The target is a DUF3297 family protein from Methylophaga sp., possibly just one domain of it.

Target sequence: MNDTTSLPVLPDRLSIDPKSPHHIAEIFEHNIGIRVNGKERNDVDEYCISEGWVKIASLKAVDRRGQPLMMKIKGTIEAYYL

Starting antibody Fv, with VH and VL each numbered sequentially: VH: DVQLQESGPSLVKPSQTLSLTCSVTGDSISSDAWSWIRKFPGNRLEYMGYVSSDGSTFYNPSLKSRISITRDTSKNQYYLDLNSVTTEDTATYYCANEDLEYWGQGTLVTVSA VL: DIVLTQSPATLSVTPGNSVSLSCRASQSILIKLHWYQQKSHESPRLLIKYIALSVSGIPSRFSGSGSGTDFTLSINSVETEDFGMYFCQQSLRLPYTFGGGTKLEIK

This is the structural model for those sequences.
């Protein structure tokens, strides 16, 4: 029996990057699922529900510091615990 | 250049708390997130957790609240406390930044009566 | 937790020859796969990040490839300094996990 009442509330915006002001370490003790326009994605590095986007890392391009370029994908965002 | 160095006791008795310090030079610890990793005999690596740039923490569930990671930005140090150790906690302990790009040299901690 | 399985466990090679080391993930880890070298009595050293991105100061004979669940570290023209352990590591999900390692021995 799952006790979902003990889980942290998923915020409007969340990043896996521990250096981000939108990172909440407690949440990442759990697995998170993301849907964009009703379709599950497993490549999301950051989401924002109110602004309607997710960010994913691209292997095809890098920024000036050699890190994967972050691409924003717009849509209706749902976040949930797996 | 960023450099990390672990320090602490090399021998800890069962049921005691293992306490280690990571000293960081070459950059401020407030600008990154900082990790502890350990390597068991037999070459198995385990990610233990991190303290983020705002001071919040992630802990590997395998450590079941025995772990605490804290920091002191004025000393440019962060710390590992692992409570209630057993001989199974014998390992080489490494500090590293969260991206695991910069590592300390490692310190062997043996848990033995 | 995501399990990374490395093969072979040990690989013996004559210097000058090329080798490939395998890492397989229990589920897709997308591009979030990194490779480390660890020589005796040293800390791990990042070789390759995000499957195939080069790291400053790493010899060009190291390269990575793969996608999803199957990844390869290639070493062209192995040198005697390359012997040691090689680990893959995933950063898609916390806790991060490491493969069991491949020992590269100079024949």
């Amino acid at each position: 029996m799952n006790d979902t009442t003990s889980l942290p509330v998923l915020p409007d915006r969340l990043s896996i990057d521990p250096k981000s002001p939108h990172h909440i370490a407690e949440i990442f003790e759990h697995n998170i699922g993301i849907r964009v326009n009703g379709k599950e994605r497993n490549d999301v590095d950051e989401y924002c529900i109110s602004e309607g986007w997710v960010k994913i890392a691209s292997l095809k391009a890098v920024d000036r510091r050699g890190q994967p370029l972050m691409m924003k994908i717009k849509g209706t965002i749902e976040a949930y615990y797996l | 250049d960023v450099q990390l160095q672990e320090s602490g006791p090399s021998l800890v008795k069962p049921s005691q708390t293992l306490s280690l310090t990571c000293s960081v030079t070459g950059d401020s610890i407030s600008s990154d997130a900082w990790s502890w990793i350990r390597k068991f005999p037999g070459n198995r690596l385990e990610y233990m957790g991190y303290v983020s740039s705002d001071g919040s923490t992630f802990y590997n569930p395998s450590l079941k609240s025995r772990i605490s990671i804290t920091r002191d930005t004025s000393k440019n140090q962060y710390y590992l406390d692992l409570n209630s150790v057993t001989t199974e906690d014998t390992a080489t302990y490494y500090c590293a930044n969260e991206d695991l790009e910069y590592w300390g040299q490692g310190t062997l901690v043996t848990v033995s009566a | 937790d995501i399990v990374l399985t490395q093969s072979p466990a040990t690989l013996s090679v004559t210097p000058g020859n090329s080798v490939s080391l395998s890492c397989r993930a229990s589920q897709s880890i997308l591009i979030k796969l990194h490779w480390y070298q660890q020589k005796s009595h040293e800390s791990p050293r990042l070789l390759i990040k995000y499957i195939a991105l080069s790291v400053s100061g790493i010899p060009s004979r190291f390269s990575g490839s793969g996608s999803g669940t199957d990844f390869t570290l290639s070493i062209n023209s192995v040198e005697t300094e390359d012997f040691g352990m090689y680990f893959c590591q995933q950063s898609l999900r916390l806790p991060y996990t490491f493969g069991g390692g491949t020992k590269l021995e100079i024949k």

All structures and binding outcomes here are computed predictions, not measurements.

The first design makes two VL edits, Lys49→Ser in the framework and Leu53→Asp in CDR-L2, and comes out behind in the prediction. Neither it nor the starting antibody docks convincingly, so contacts cannot say why. The start remains the incumbent, the best design so far.

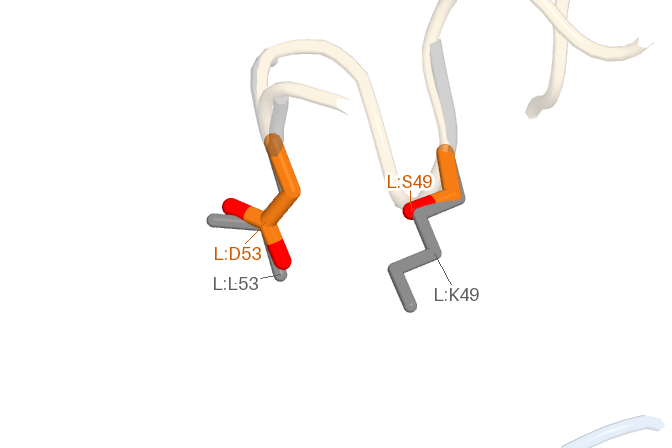
VL Lys49→Ser and Leu53→Asp, with no target residue near enough to draw; close-ups show old side chains in gray, new ones in orange and target residues in blue. Each close-up shows one of several predicted models, with close polar atoms joined by dashes; a bond that most other predictions lack is treated as absent in the text.

With VL Ile31→Ala in CDR-L1 and Leu94→Val in CDR-L3, computed binding goes down. Both edits shrink hydrophobic side chains, but the placement is too uncertain to identify any lost packing.

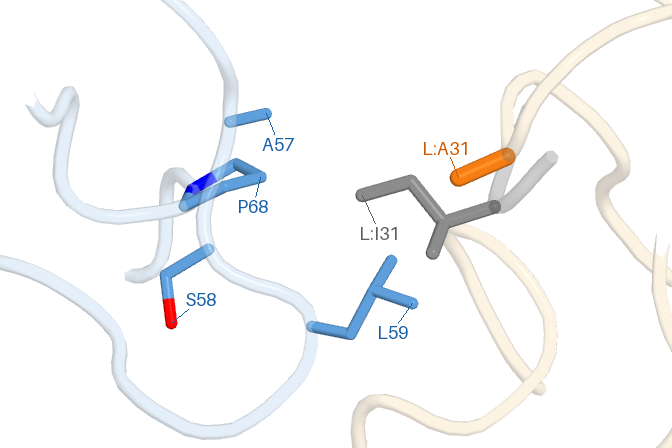
VL Ile31→Ala with target Ala57, Leu59 and Pro68.

VH Ala33→Tyr in CDR-H1 and Ser53→Trp in CDR-H2 give a poorer predicted binder. Large aromatics offer more surface to bury, yet no reliable binding mode appears.

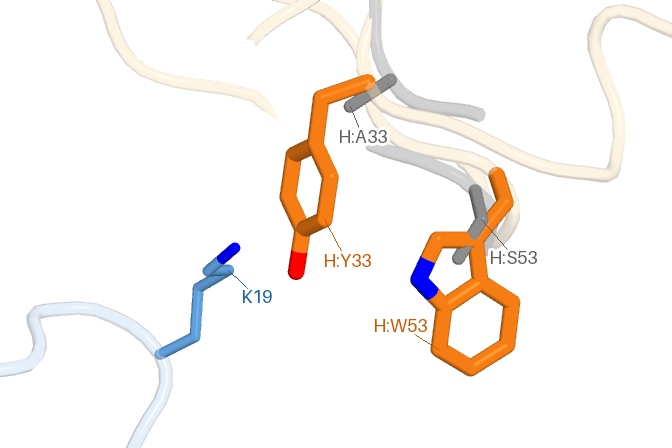
VH Ala33→Tyr and Ser53→Trp with target Lys19.

Pairing VH Tyr50→Ile with Ser56→Trp, both in CDR-H2, is predicted to weaken binding. Each edit replaces a hydroxyl-bearing side chain with a greasier one, and the docking stays unresolved.

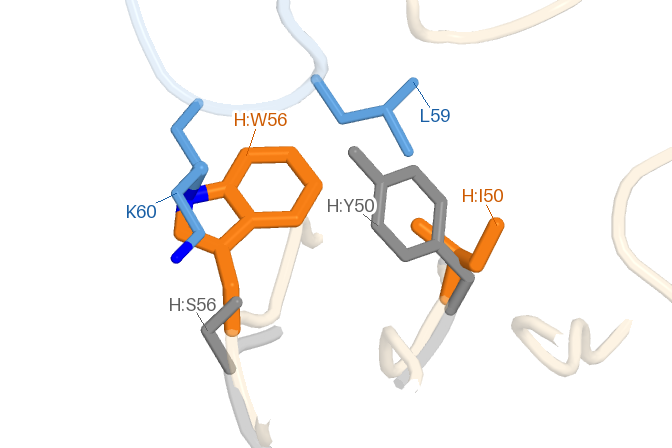
VH Tyr50→Ile and Ser56→Trp with target Leu59 and Lys60.

VH Ser56→Asp, together with Glu98→Tyr in CDR-H3, leaves computed binding about level. A negative charge effectively moves between loops without settling the antibody on the target. The start is still the incumbent.

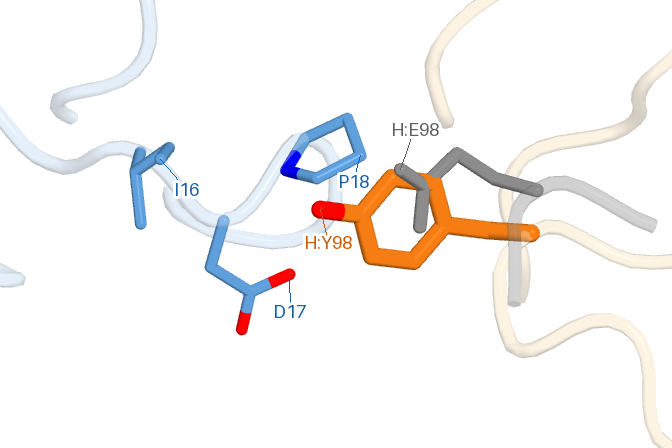
VH Glu98→Tyr with target Ile16, Asp17 and Pro18.

The combination of VH Ala33→Ile and Ser52→Asp is disfavored by the calculation. It adds bulk and charge at two small residues, again with no trustworthy contacts to interpret.

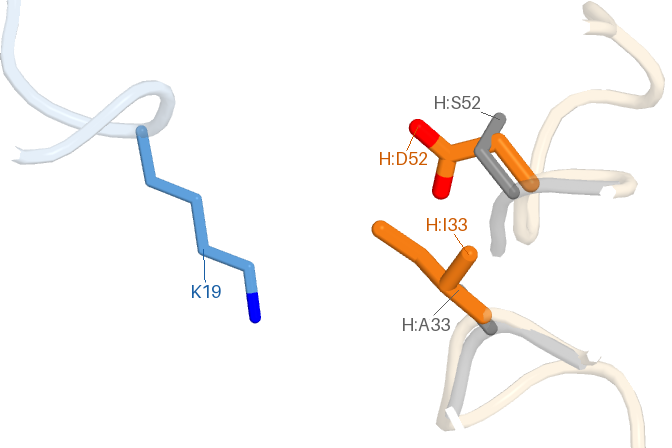
VH Ala33→Ile and Ser52→Asp with target Lys19.

Next come VH Asp32→Asn in CDR-H1 and Ser53→Val, and the design comes out ahead in the prediction. A credible complex now emerges, with both new residues resting against target Lys19. Val53 also makes a backbone-to-backbone hydrogen bond with target Pro18. Lysine has a long hydrocarbon stem beneath its charged tip, which plausibly suits a compact valine, though the two edits share the credit. This design becomes the incumbent.

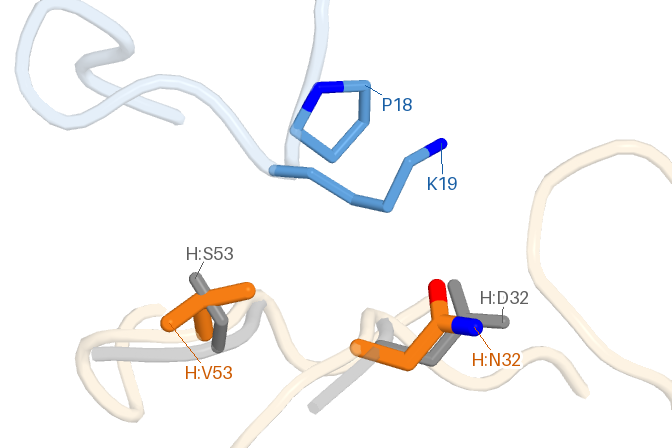
VH Asp32→Asn and Ser53→Val with target Pro18 and Lys19.

Computed binding goes down with VH Ser52→Lys and VL Leu53→Asn. In the incumbent, Ser52 nestles against target Pro18, while Leu53 lies across a nonpolar patch formed by target Leu59, Val62 and Pro68. After the edits, the docking is uncertain again. Lysine may be too long for the first site, and asparagine too polar for the second.

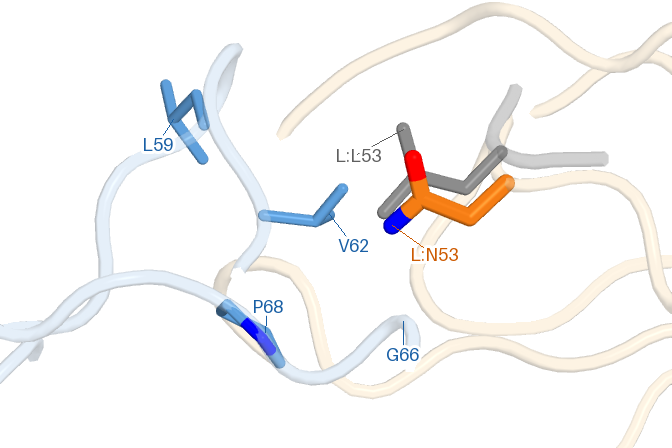
VL Leu53→Asn with target Leu59, Val62, Gly66 and Pro68.

VH Ser52→Gln with VL Ile51→His in CDR-L2 makes a much poorer predicted binder. Ile51 only grazes target Leu59 in the incumbent, and the edited antibody has no dependable placement. Another longer residue at VH 52 suggests limited room beside target Pro18, although the histidine could also be responsible.

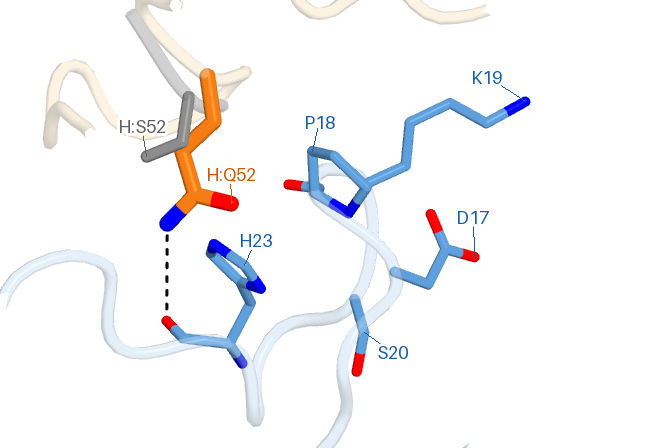
VH Ser52→Gln with target Asp17, Pro18, Lys19 and His23.

VH Asp54→Thr in CDR-H2 and VL Leu92→Lys in CDR-L3 are predicted to strengthen binding greatly. Thr54 merely brushes target His23, as the aspartate did. Lys92, however, hydrogen-bonds to the backbone of target Asn42, which leucine hardly reached and could not bond to with its side chain. Elsewhere, VH Asp99 gains a salt bridge with target Lys19, while VH Phe58 loosens its packing against target Phe28.

The new polar links are a likely explanation. Removing an acid and adding a base may also suit a site that includes target Asp43 and Asp45. Both edits carry forward in the new incumbent.

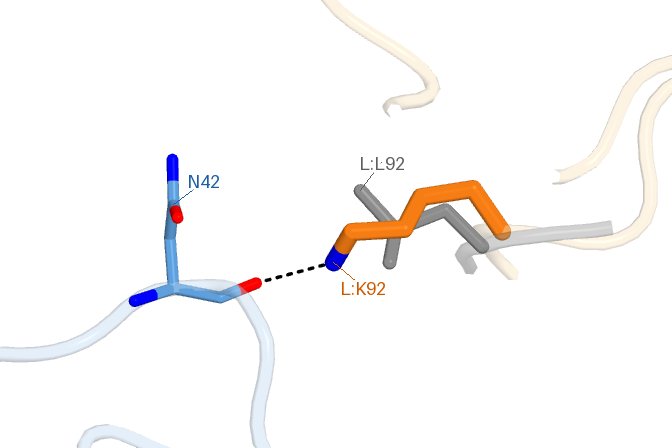
VL Leu92→Lys with target Asn42.

The design with VH Val53→Asn and VL Ile51→Leu comes out far behind in the prediction. Asn53 still lies against target Lys19 and bonds to its backbone, but valine's backbone bond to target Pro18 is gone. In VL, position 51 loses its faint touch on target Leu59, Ile31 leaves target Ala57, and Lys49 loses a hydrogen bond to target Gln67. One new bond apparently cannot repay losses across both chains.

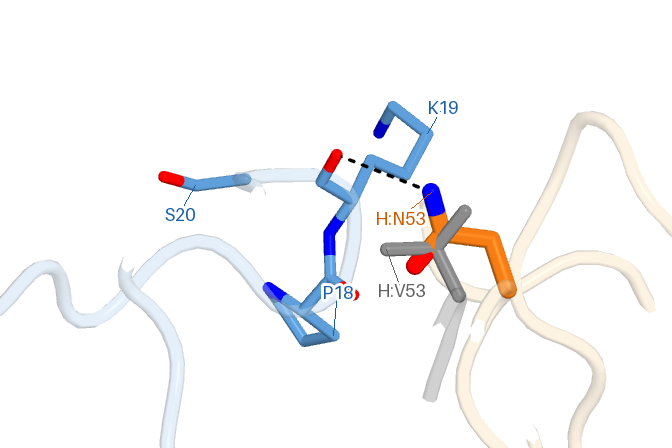
VH Val53→Asn with target Pro18, Lys19 and Ser20.

VH Val53→Ile plus VL Tyr50→His in CDR-L2 is disfavored by the calculation. Isoleucine keeps valine's contacts with target Pro18 and Lys19, and histidine sits on target Pro68 as tyrosine did. The visible loss is next door, where VL Lys49 no longer bonds to target Gln67. A smaller, more polar ring may also cover proline less well, but the contacts offer only a partial explanation.

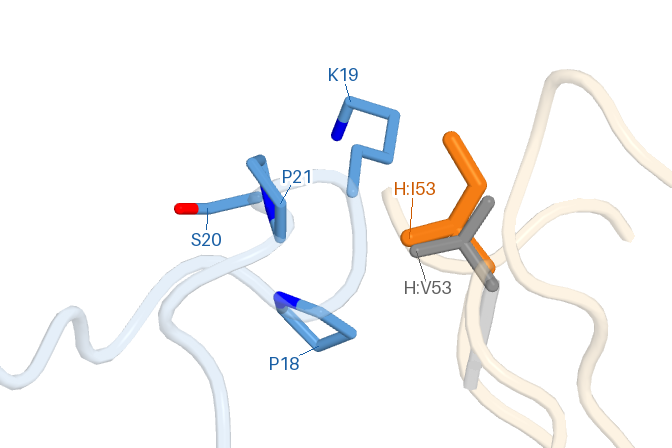
VH Val53→Ile with target Pro18, Lys19 and Pro21.

Reverting VH Asn32→Asp alongside Phe58→Leu in CDR-H2 makes little predicted difference. Position 32 stays against target Lys19. Leu58 packs with target Ala25 and Phe28, which phenylalanine only skimmed, and VL Lys49 gains a bond to the backbone of target Gly66. Unless the edits cancel, neither the amide at VH 32 nor the ring at VH 58 seems essential. The incumbent stays.

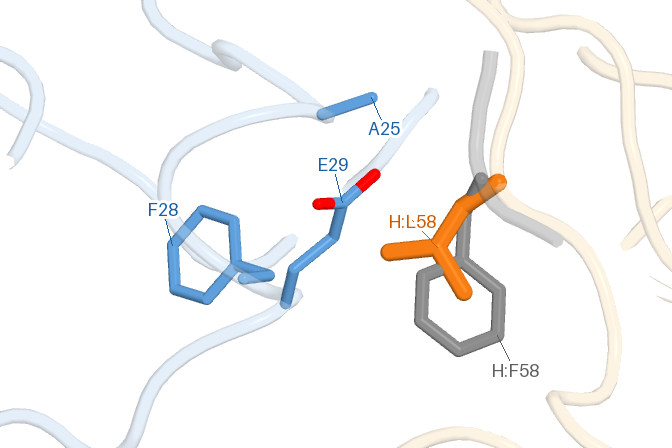
VH Phe58→Leu with target Ala25, Phe28 and Glu29.

With VH Ala33→Asn and VL Lys49→Thr, computed binding goes down sharply. Alanine had fitted against target Pro18 and lysine had bonded to target Gln67, whereas the new design has no reliable docking. Asparagine may crowd the proline, and threonine probably lacks lysine's reach.

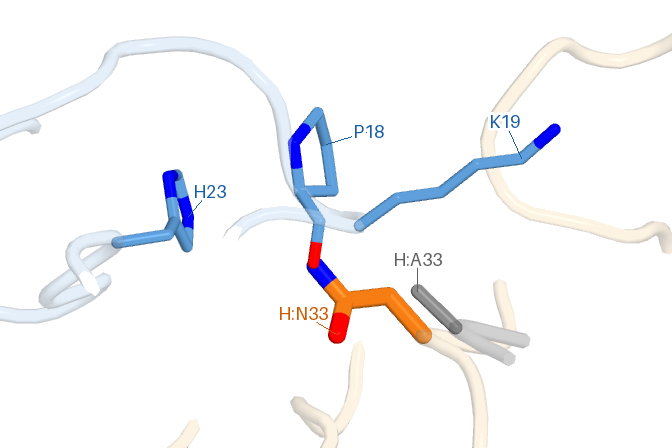
VH Ala33→Asn with target Pro18, Lys19 and His23.

VH Glu98→Asp and VL Tyr50→Trp roughly tie with the incumbent in the prediction and are not kept. Asp98 trades packing on target Pro18 for a salt bridge with target Lys19, but like glutamate it sits near the equally negative target Asp17. Meanwhile VH Asp99 loses its own bridge to that lysine, and VH Lys64 loses one to target Glu29. Trp50 preserves the contact with target Pro68, and VL Ile51 settles against target Leu59. Gains and losses appear to balance.

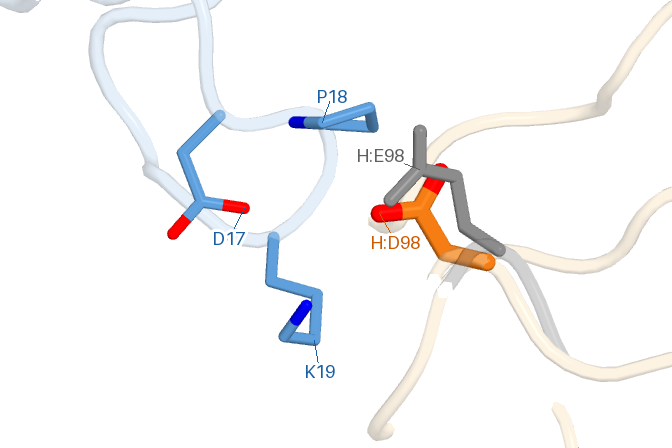
VH Glu98→Asp with target Asp17, Pro18 and Lys19.

VH Asp99→Tyr in CDR-H3 with VL Tyr50→Leu is predicted to weaken binding greatly. Tyr99 bonds to target Asp17 and leans on target Gln67, but gives up the salt bridge to target Lys19. Leu50 still meets target Pro68, now without an aromatic face. VH Lys64 loses its bridge to target Glu29, and VH Glu98 moves away from target Asp17 and Pro18. New hydrogen bonds form elsewhere, including VH Asn32 to target Lys19, but they seem a poor exchange for the charge pairs and the ring.

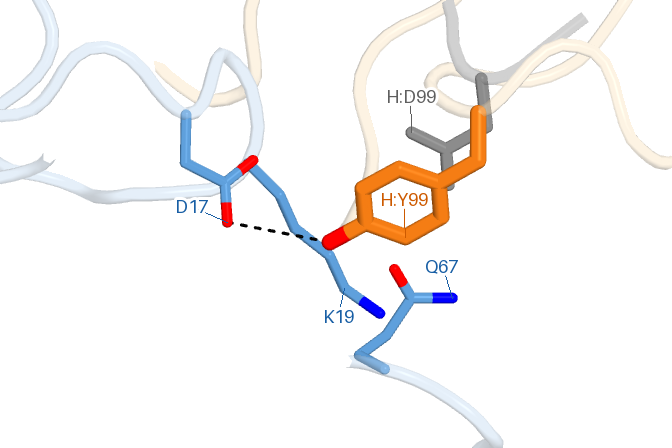
VH Asp99→Tyr with target Asp17, Lys19 and Gln67.

VL Ile31→Leu and Tyr50→Arg produce a far poorer predicted binder. Isoleucine touched target Ala57, Leu59 and Pro68, while leucine keeps only Leu59. Arg50 remains on target Pro68, but VL Leu53 pulls away from target Leu59 and Pro68, and VL Lys49 loses target Gln67. Despite a new bond from VL Arg93 to target Asn31, the altered branching and added charge seem to disrupt the fit over this nonpolar patch.

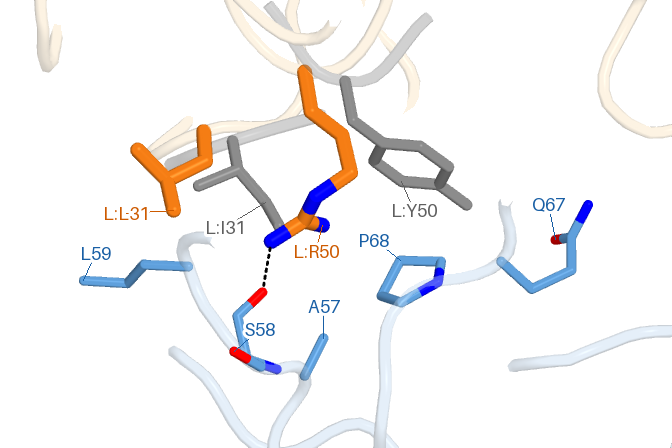
VL Ile31→Leu and Tyr50→Arg with target Ala57, Leu59, Gln67 and Pro68.

The design carrying VH Phe58→Ala and Glu98→Ile is favored by the calculation and becomes the incumbent. Ile98 keeps the packing on target Pro18, extends it to target Lys19, and removes the like-charge pairing with target Asp17. Ala58 sits snugly against target Ala25 and Glu29, which phenylalanine only skimmed. VH Tyr59 gains a backbone hydrogen bond to that glutamate, and VH Lys64 now packs against it too. The smaller residue may let this stretch approach the target's helix more closely, though neither edit is tested alone.

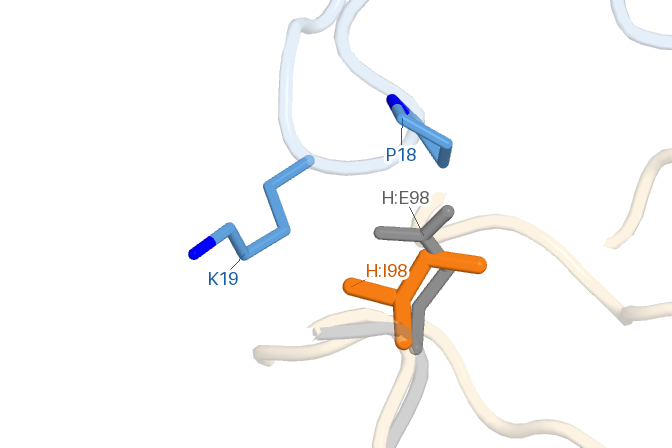
VH Glu98→Ile with target Pro18 and Lys19.

That design is the best overall, with a confidently modelled interface and far better predicted binding than the start. It carries VH Asp32→Asn, Ser53→Val, Asp54→Thr, Phe58→Ala and Glu98→Ile, plus VL Leu92→Lys.

Final sequences: VH: DVQLQESGPSLVKPSQTLSLTCSVTGDSISSNAWSWIRKFPGNRLEYMGYVSVTGSTAYNPSLKSRISITRDTSKNQYYLDLNSVTTEDTATYYCANIDLEYWGQGTLVTVSA VL: DIVLTQSPATLSVTPGNSVSLSCRASQSILIKLHWYQQKSHESPRLLIKYIALSVSGIPSRFSGSGSGTDFTLSINSVETEDFGMYFCQQSKRLPYTFGGGTKLEIK

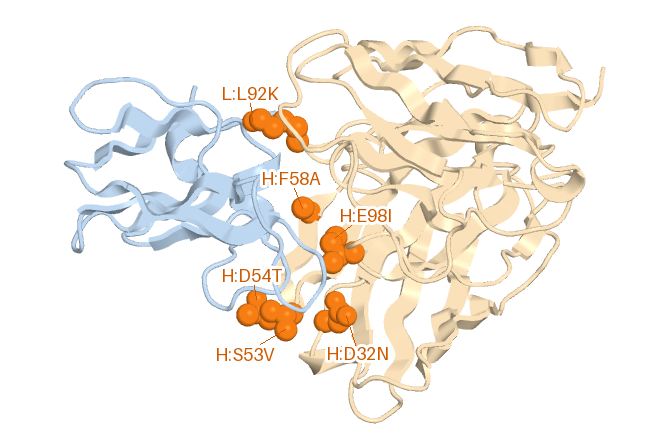
The final complex, with the target in pale blue, the antibody in pale orange and side chains that differ from the start as orange spheres.

Because edits come in pairs, what this target wants at each position remains an inference. Around target Pro18 and Lys19, the predictions favor small residues at VH 33 and 52, compact hydrophobes at VH 53 and 98, and an acid, VH Asp99, to meet the lysine's charge. Nearby, VH Tyr50 packs on target Pro18 and bonds to target His23. Along the target's helix at Ala25 and Glu29, they favor a small residue at VH 58, with hydrogen bonds from VH Ser56 and Tyr59 and a salt bridge from VH Lys64.

On the VL side, the predictions favor covering target Leu59, Val62 and Pro68 with Ile31, Leu53 and a large aromatic at position 50, with long Lys49 alongside. Lysines suit the polar region, where VL Lys92 bonds to the backbone of target Asn42 and VL Lys32 pairs with target Asp45. The things to avoid are larger side chains at VH 33 and 52, an acid beside target Asp17, polar replacements over the nonpolar patch, and new hydrogen bonds bought at the cost of existing packing or salt bridges.